Antibody variants against a bacterial DUF4242 protein

The target is a bacterial DUF4242 domain-containing protein. Its site spans a helix, the loop that follows it and a neighbouring strand.

Target sequence: MFITIEHQIHDSAGFQQCAERVFPLPEALHVHQFLPAEDLSRAVCLYEAPSIDRLRDYLDPLLGQTSTQRYFPVAEAHAIGLPMQQLA

Starting antibody Fv: VH: QVQLQQSGPRLVRPSQTLSLTCAISGDSLKTFLVTWSWIRQSPSRGLEWLGRTFWAGDFYNDYAVSVKSRITVNPDTSRNQFTLQLNSVTPEDTALYYCARYALIIDGQPRRGIDYWGQGTLVTVSS VL: QSALTQPASVSGSPGQSITISCTGTSSDVEDIRSVNWYQQHPDKAPKVLLYEVSKRASGVSSRFSGSKSGNTASLTISGLQAEDQADYHCSSRGTNEFLVFGGGTKLTVL

Structure prediction before any mutation:
């Protein structure tokens, strides 16, 4: 399933250091987009995962001290651009 | 295309400071999720990471334990370059020094590693 | 010594396959999945071959492949060619340092 993550970044240096541990992702998880704001205060990601719980269980322990993540499933029938980032 | 061009003296006397410069073209020193590192290579120790600087709203540094007390890595945004300073050098610091770009996103993919290296500078610390 | 252990040398004949190992300890290597492989010809800077165990860098031949088992990453070169004669380095994120390297492996093509 496709999942959007909104990251509220409290500590941008810490977020980079934590991102260094996020990769490589587990084989079940895929990131398609990483869209950081220019001021580094937030980022939007598009992931593919078996469930929100699996994605949260991986990311929240790694990122939670430096950012707050909000997860929501994508309404795929109404989305534009899925899975174009995987093909490009 | 990213290019890393190194400069600096090749001979340094013991107890002095080793200083090297890495000039960046084709990318910005202020790129998020990119780390600008110094690495050295010697026959006895192989490749050895020394330290880095990276941009995340400000510049931050991280240094190898073995050199932490003697090293400084300085960003210079006006010239888009970064420098290595290694104080109180001994003959054990004789090595081939590289600057390197380490990224978490390479060619639009979540890959992490060194994708660009400088040309190398052989620095001799002569007794 | 090196945080990652590599054989000092390996050799093979043209057309054969060879494997270079890179073994870390839990105290020195944070995650074996972060292992990268670099090729270095004499008097040249290293060049990345594989990211994250098995992901080939752009322009790298499919003759180069990578795998892992336990705390060991392996680089396999199939269809060995004379130009493959070089030094090979593995690297990983260290437990206490940003990057750690293996001691390097000299590949000789006979």
């Amino acid at each position: 399933m496709f999942i959007t993550i909104e990251h509220q970044i409290h500590d941008s240096a810490g977020f980079q250091q934590c991102a260094e541990r996020v990769f490589p992702l587990p084989e079940a998880l895929h990131v398609h987009q990483f869209l950081p704001a220019e001021d580094l205060s937030r980022a939007v990601c598009l992931y593919e995962a078996p469930s929100i719980d699996r994605l949260r269980d991986y990311l929240d322990p790694l990122l939670g001290q430096t950012s707050t993540q909000r997860y929501f499933p994508v309404a795929e029938a109404h989305a534009i651009g899925l899975p174009m980032q995987q093909l490009a | 295309q990213v290019q890393l061009q190194q400069s600096g003296p090749r001979l340094v006397r013991p107890s002095q400071t080793l200083s090297l410069t890495c000039a960046i073209s084709g990318d910005s020193l202020k790129t998020f999720l990119v780390t600008w590192s110094w690495i050295r290579q010697s026959p006895s120790r192989g490749l050895e990471w020394l330290g880095r600087t990276f941009w995340a709203g400000d510049f931050y540094n991280d240094y190898a334990v073995s050199v932490k007390s003697r090293i400084t890595v300085n960003p210079d945004t006006s010239r888009n370059q970064f420098t290595l300073q290694l104080n109180s050098v001994t003959p054990e610091d004789t090595a081939l020094y590289y600057c390197a770009r380490y990224a978490l996103i390479i060619d639009g993919q979540p890959r992490r590693g060194i994708d660009y290296w400088g040309q190398g500078t052989l620095v001799t610390v002569s007794s | 010594q090196s945080a990652l252990t590599q054989p000092a040398s390996v050799s093979g004949s043209p057309g054969q396959s060879i494997t270079i190992s890179c073994t870390g300890t839990s105290s020195d290597v944070e995650d074996i999945r972060s292992v990268n492989w670099y090729q270095q010809h004499p008097d040249k800077a290293p060049k990345v071959l594989l990211y994250e165990v098995s992901k080939r860098a752009s322009g790298v031949s499919s003759r180069f492949s990578g795998s892992k088992s336990g705390n060991t990453a392996s680089l396999t070169i199939s269809g060995l060619q004379a130009e493959d004669q070089a030094d090979y380095h593995c690297s990983s994120r260290g437990t206490n340092e940003f990057l750690v390297f293996g001691g390097g492996t000299k590949l000789t093509v006979l």

On the target, the helix carries S12, A13, F15, Q16, Q17, A19, E20 and R21, and the loop carries F23, P24 and L25. Strand residues H30, V31, H32, F34 and P36 lie alongside, with L40 in a further loop. Antibody residues are marked heavy-chain or light-chain and numbered sequentially along each chain; unmarked residues are the target's. All structures are computed, and changes in binding are a model's assessment of each interface rather than measurements. Each variant is built from and compared with the template, the best design so far.

1. Heavy-chain T35S shortens a CDR-H1 threonine that hydrogen-bonds to target Q16, and heavy-chain R112I replaces a CDR-H3 arginine that lies against F23 and bonds to the backbone of E20 and F23. Predicted binding is stronger, and both mutations enter the template. The isoleucine keeps the F23 contact, while light-chain R93 gains a bond to the F23 backbone and no longer crowds the positive R21. A hydrophobic side chain may suit the ring while freeing its backbone for the other arginine.

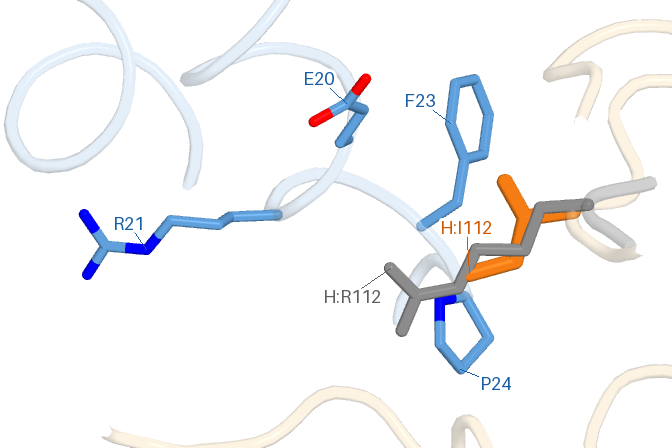
Heavy-chain R112I beside target E20 and F23, with the old side chain gray, the new one orange and target residues blue. Throughout, dashed lines are the polar contacts of just the one model drawn; some don't hold up in repeat predictions, and the text doesn't count them.

2. Heavy-chain P110V alters a CDR-H3 contact with target F23 and V31, light-chain S34V a faint CDR-L1 contact with P24, and light-chain R93D the CDR-L3 arginine bonded to the E20 and F23 backbone. Predicted binding is much weaker. The aspartate makes no lasting contact, and the heavy-chain valine loses V31. The charge reversal is a plausible cause, since aspartate cannot donate hydrogen bonds to backbone carbonyls.

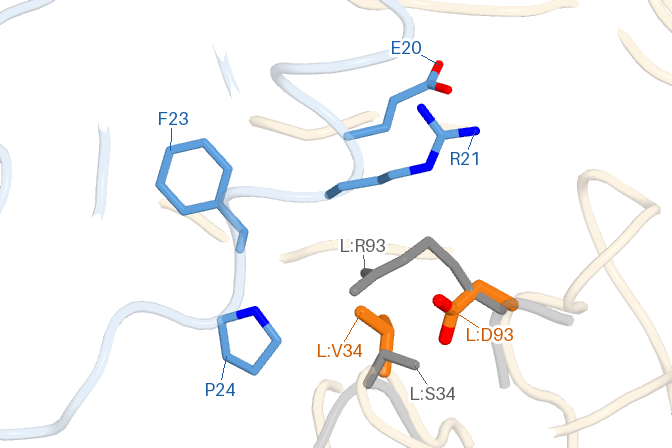
Light-chain R93D and S34V with target E20, R21, F23 and P24.

3. Heavy-chain G57V adds a side chain where CDR-H2 grazes target S12 and L40, and light-chain R93W replaces the backbone-bonding arginine. This variant is predicted to bind far more weakly. The valine meets L40 and the tryptophan covers E20, R21 and F23, but the added packing apparently cannot replace the arginine's hydrogen bonds.

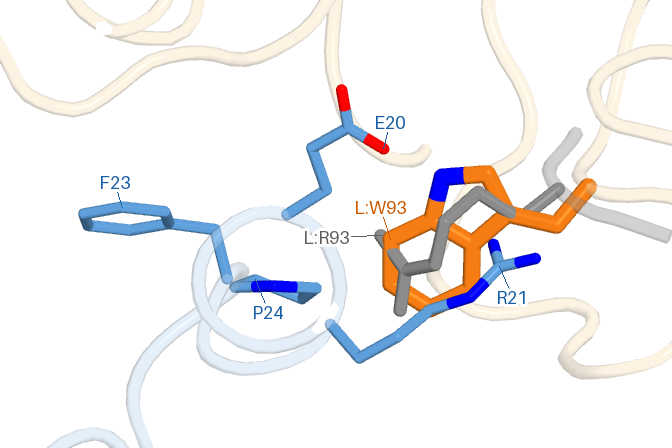
Light-chain R93W with target E20, R21 and F23.

4. Heavy-chain S35T restores threonine where serine just reaches target Q16, and heavy-chain P110Q replaces the proline resting on F23 and V31. Predicted binding is essentially unchanged, and the template stays. Glutamine keeps both of the proline's partners, which suggests some tolerance here. The threonine only brushes Q16 and E20, without recovering its original hydrogen bond.

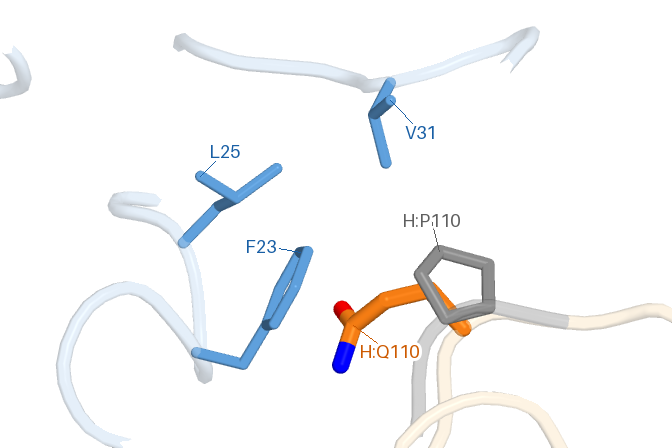
Heavy-chain P110Q with target F23, L25 and V31.

5. Heavy-chain R52Y changes the CDR-H2 arginine that forms a salt bridge with target E20, while light-chain R93S changes the one bonded to the E20 and F23 backbone. The result is much weaker predicted binding. Tyrosine only skims Q17, and serine has no stable partner. Removing both positive groups around the acidic E20 probably explains the loss, though their shares cannot be separated.

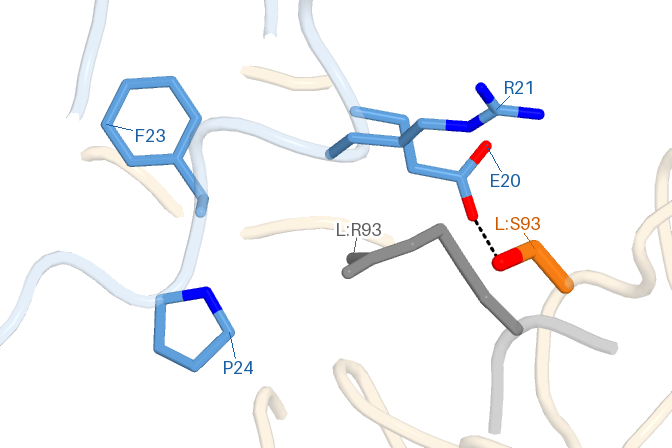
Light-chain R93S with target E20, R21 and F23.

6. Heavy-chain L33D replaces a CDR-H1 leucine that lies against target Q16 and F34 and bonds to Q16 through its backbone. Heavy-chain Y60W enlarges a CDR-H2 ring touching A13. Predicted binding weakens sharply. Tryptophan retains A13 and aspartate stays against F34, but the Q16 bond disappears. Burying a charge beside an aromatic ring is likely to be costly.

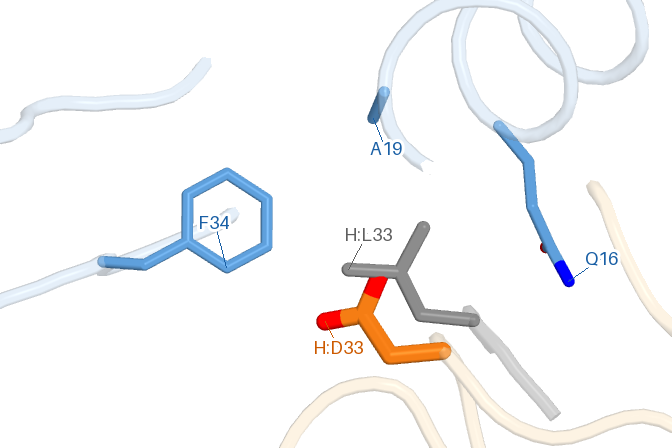
Heavy-chain L33D with target Q16, A19 and F34.

7. Heavy-chain F32S replaces the CDR-H1 ring seated among target F15, F34 and L40, and heavy-chain I112A trims the side chain against F23. The model predicts weaker binding. Serine merely grazes Q16, and alanine hardly reaches F23, so reduced hydrophobic packing at both ends of the site is the likely reason.

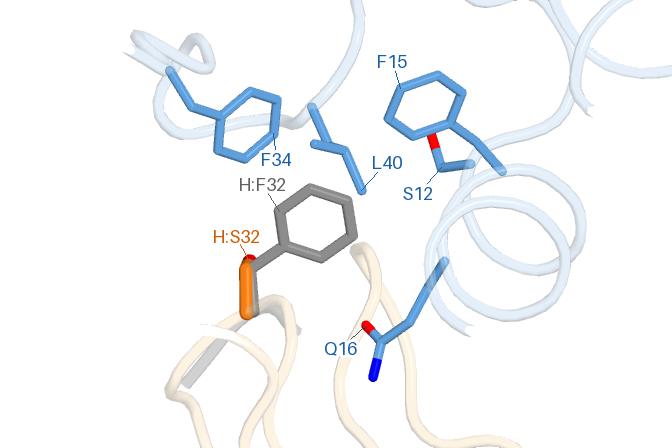
Heavy-chain F32S with target F15, Q16, F34 and L40.

8. Heavy-chain R52S replaces the salt-bridge partner of target E20. Heavy-chain A56T enlarges a CDR-H2 alanine that touches S12 and A13 and bonds to S12 through its backbone, and heavy-chain L104D replaces a CDR-H3 leucine against A19, E20 and F23. Predicted binding is far weaker. The antibody shifts position, the salt bridge and S12 bond vanish, and the aspartate bonds to Q16 but sits near E20. Exchanging attraction for repulsion there probably contributes.

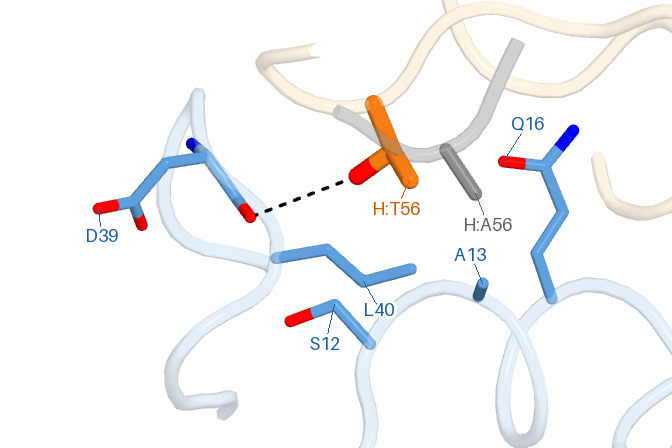
Heavy-chain A56T with target S12, A13, Q16 and L40.

9. Heavy-chain L33N changes the leucine against target Q16 and F34, heavy-chain A56Q the alanine against S12 and A13, and light-chain F98K a CDR-L3 ring against E20. Together they greatly weaken predicted binding. Glutamine gains a hydrogen bond to Q16 and lysine reaches Q17, but both mutated heavy-chain positions lose their backbone bonds. The new polar contacts seem a poor substitute for the earlier close fit.

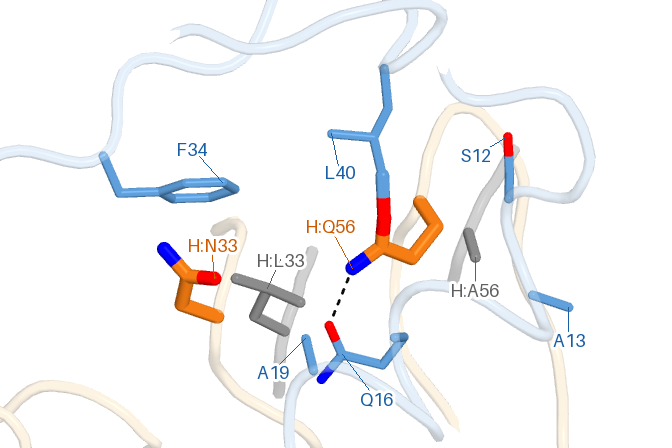
Heavy-chain A56Q and L33N with target S12, A13, Q16 and F34.

10. Heavy-chain G108P replaces a CDR-H3 glycine with no lasting target contact, and light-chain S34A removes a hydroxyl at the edge of target P24. Predicted binding strengthens, making this variant the template. The new proline lightly touches H30 and Q86, and heavy-chain P110 gains L25 and H30, although heavy-chain L104 loses A19 and E20. The alanine still only skims P24. Proline may steady the loop in a useful shape, but neither mutation is tested alone.

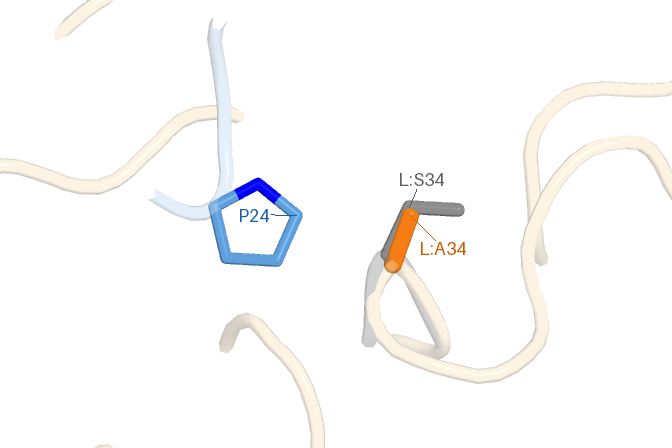
Light-chain S34A with target P24.

11. In CDR-L1, light-chain E30W replaces the glutamate salt-bridged to target R21, light-chain R33V the arginine against P24, and light-chain A34F the alanine grazing P24. Much weaker binding is predicted. Tryptophan touches R21 without pairing its charge, and valine keeps P24. Phenylalanine meets F23 and P24, while light-chain R93 loses its F23 bond. The lost polar interactions probably outweigh the extra packing.

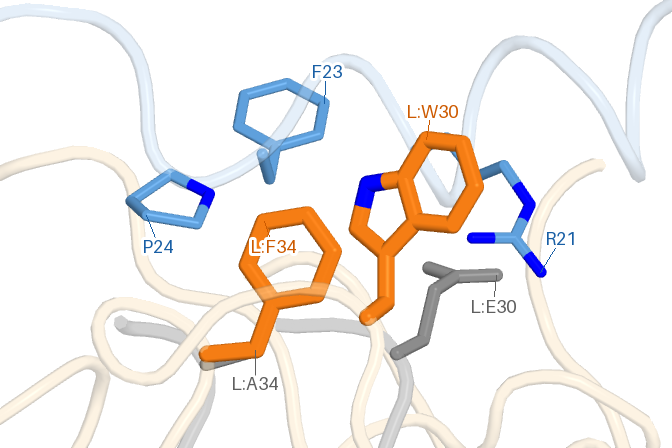
Light-chain A34F and E30W with target R21, F23 and P24.

12. Heavy-chain L33Y and A56Y put rings in place of the leucine against target Q16 and F34 and the alanine against S12 and A13. Predicted binding falls steeply. Both tyrosines reach F15, but their backbone bonds are gone, and heavy-chain F32 loses F15 and F34. The rings appear to compete for a surface that is already occupied.

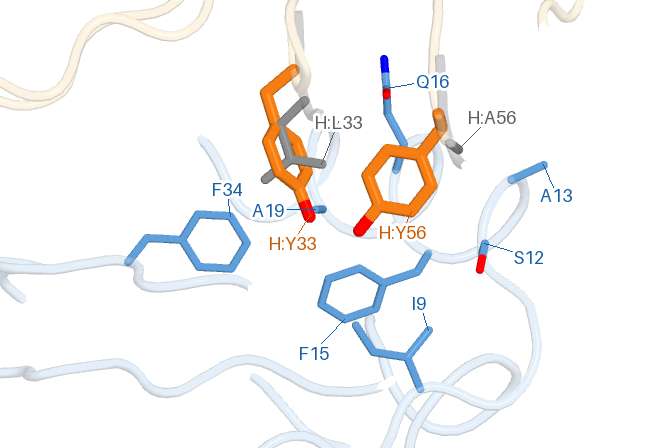
Heavy-chain A56Y and L33Y with target S12, F15, Q16 and F34.

13. Heavy-chain W55Y shrinks a CDR-H2 ring in faint contact with target Q16 and L40, and heavy-chain Y60H shrinks the ring against A13. There is little change in predicted binding, and neither mutation is kept. Both new rings reproduce the old contacts, suggesting that these positions accept a smaller aromatic side chain.

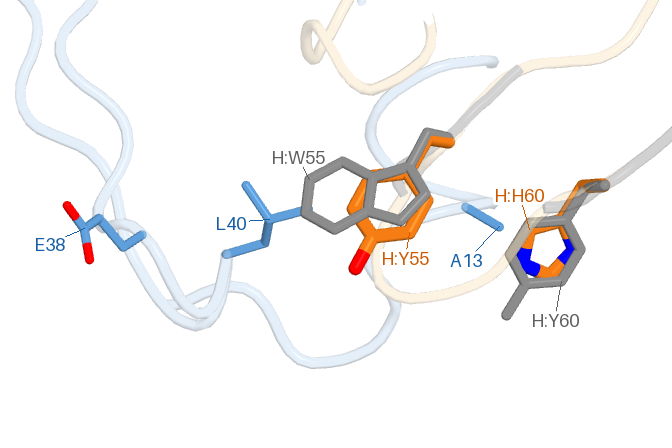
Heavy-chain W55Y and Y60H with target A13, E38 and L40.

14. Heavy-chain L33F enlarges the leucine against target Q16 and F34, while heavy-chain L104V shortens the one against F23. Predicted binding is weaker. Valine keeps F23, and phenylalanine keeps the Q16 backbone bond while touching A19 and F34. However, heavy-chain F32 again loses F15 and F34, and heavy-chain A56 loses its S12 bond, which suggests crowding by the new ring.

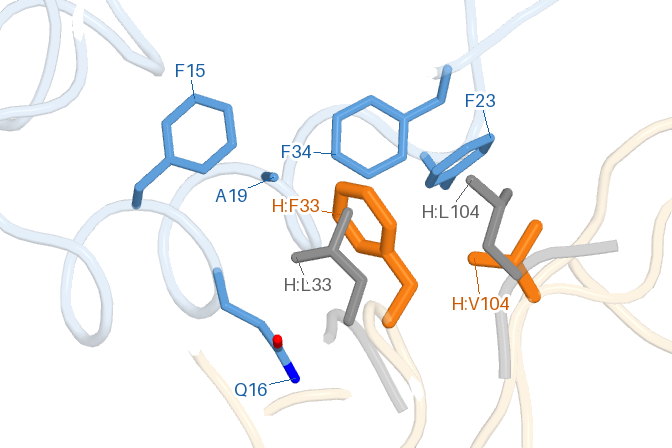
Heavy-chain L33F and L104V with target F15, Q16, F23 and F34.

15. Heavy-chain R52Y replaces the arginine paired with target E20, and heavy-chain I112E replaces the isoleucine against E20 and F23. The prediction is for far weaker binding. The model cannot place this antibody reliably, so its contacts are unknown. On chemical grounds, removing a positive charge and adding a negative one near E20 would be expected to repel it.

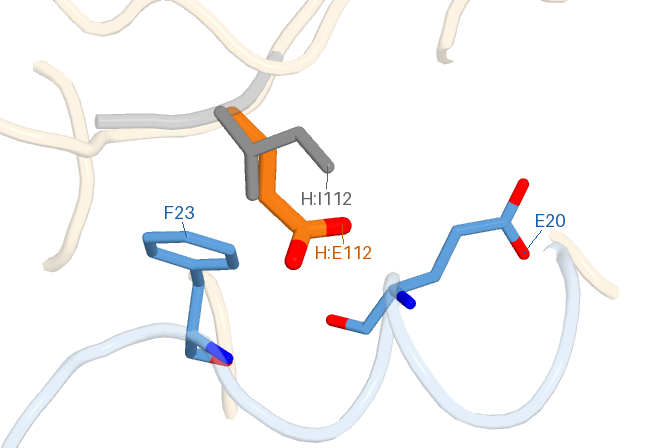
Heavy-chain I112E, laid onto the template's pose, with target E20 and F23.

16. Heavy-chain G57Y adds a ring where glycine just reaches target L40, and light-chain R93N replaces the arginine bonded to the E20 and F23 backbone. Predicted binding is much weaker. Tyrosine spreads over E38, D39 and L40, but asparagine only brushes E20. It is probably too short to make the arginine's bonds, and, as in variant 3, packing elsewhere does not appear to compensate.

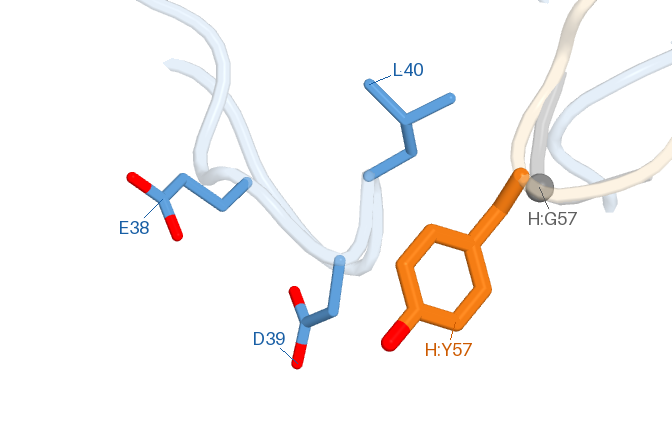
Heavy-chain G57Y with target E38, D39 and L40.

17. Heavy-chain V34A trims a CDR-H1 valine whose backbone bonds to target Q16, heavy-chain Y60H changes the ring against A13, and heavy-chain L104V shortens the leucine against F23. Stronger binding is predicted, and all three enter the template. Each position keeps its partner, while heavy-chain P110 loses F23, so these contacts do not explain the gain. The alanine might let CDR-H1 settle more comfortably, but no variant isolates it.

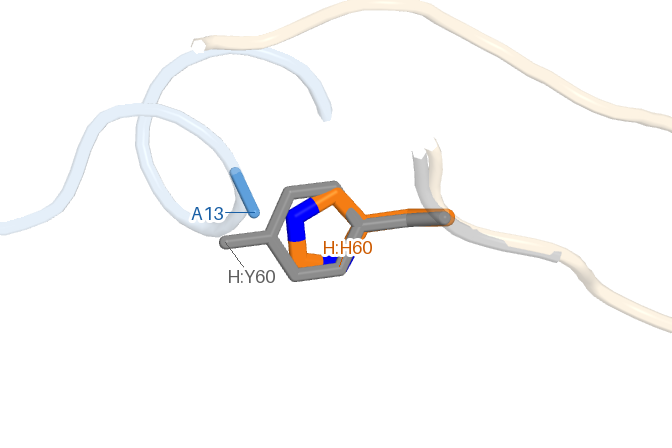
Heavy-chain Y60H with target A13.

18. Heavy-chain L33V shortens a leucine that now touches target F15, Q16, A19 and F34. Light-chain A34P changes the alanine grazing P24, and light-chain R93Y replaces the arginine bonded to the E20 and F23 backbone. Predicted binding weakens greatly. Valine keeps the Q16 backbone bond but packs against F34 alone, proline skims F23 and P24, and tyrosine bonds to E20 but not F23. Reduced packing and the missing bond may both contribute.

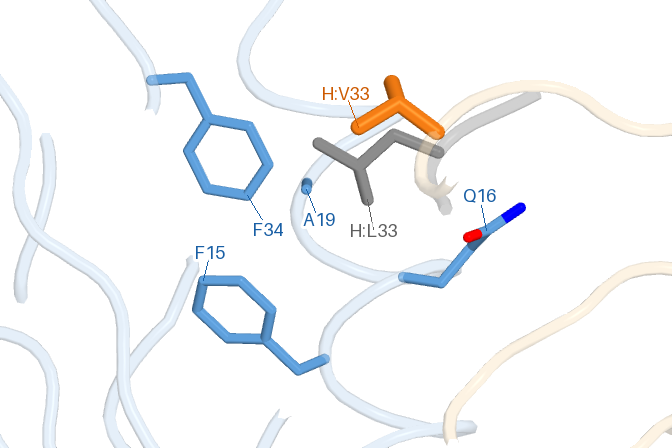
Heavy-chain L33V with target F15, Q16, A19 and F34.

The best design is variant 17, with a confidently modelled interface and far stronger predicted binding than the start. It carries heavy-chain V34A, T35S, Y60H, L104V, G108P and R112I, together with light-chain S34A.

Final sequence: VH: QVQLQQSGPRLVRPSQTLSLTCAISGDSLKTFLASWSWIRQSPSRGLEWLGRTFWAGDFHNDYAVSVKSRITVNPDTSRNQFTLQLNSVTPEDTALYYCARYAVIIDPQPRIGIDYWGQGTLVTVSS VL: QSALTQPASVSGSPGQSITISCTGTSSDVEDIRAVNWYQQHPDKAPKVLLYEVSKRASGVSSRFSGSKSGNTASLTISGLQAEDQADYHCSSRGTNEFLVFGGGTKLTVL

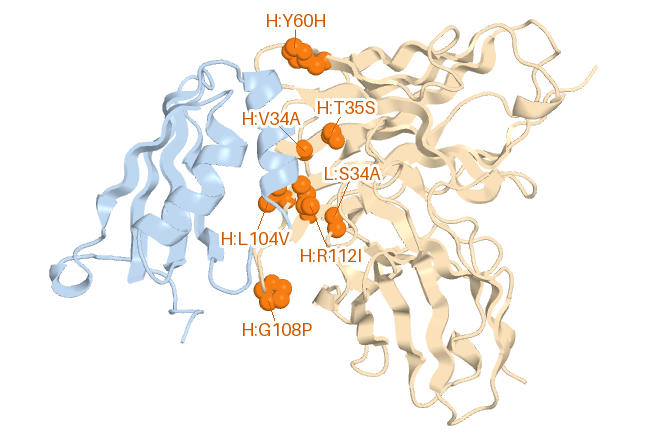
The whole final complex, with the target pale blue, the antibody pale orange and the side chains that differ from the start as orange spheres.

Against this target, the predictions favor a charged centre flanked by closely fitted hydrophobic contacts. At the centre, heavy-chain R52 pairs with target E20, light-chain E30 pairs with target R21, and light-chain R93 donates hydrogen bonds to the backbone of target E20 and F23. Every variant replacing one of these has much weaker predicted binding, although each also carries other mutations.

On one flank, the target patch of F15, F34 and L40 is best served by phenylalanine at heavy-chain 32 beside leucine at heavy-chain 33. Alanines at heavy-chain 34 and 56 accommodate backbone bonds to target Q16 and S12, while heavy-chain 60 accepts tyrosine or histidine. On the other flank, the predictions favor aliphatic side chains at heavy-chain 104 and 112 against target F23, prolines at heavy-chain 108 and 110 near the strand, and a small residue at light-chain 34. They argue against acidic groups near target E20, polar or aromatic replacements at heavy-chain 33, extra bulk at heavy-chain 56, and packing gained at the expense of the central salt bridges and hydrogen bonds.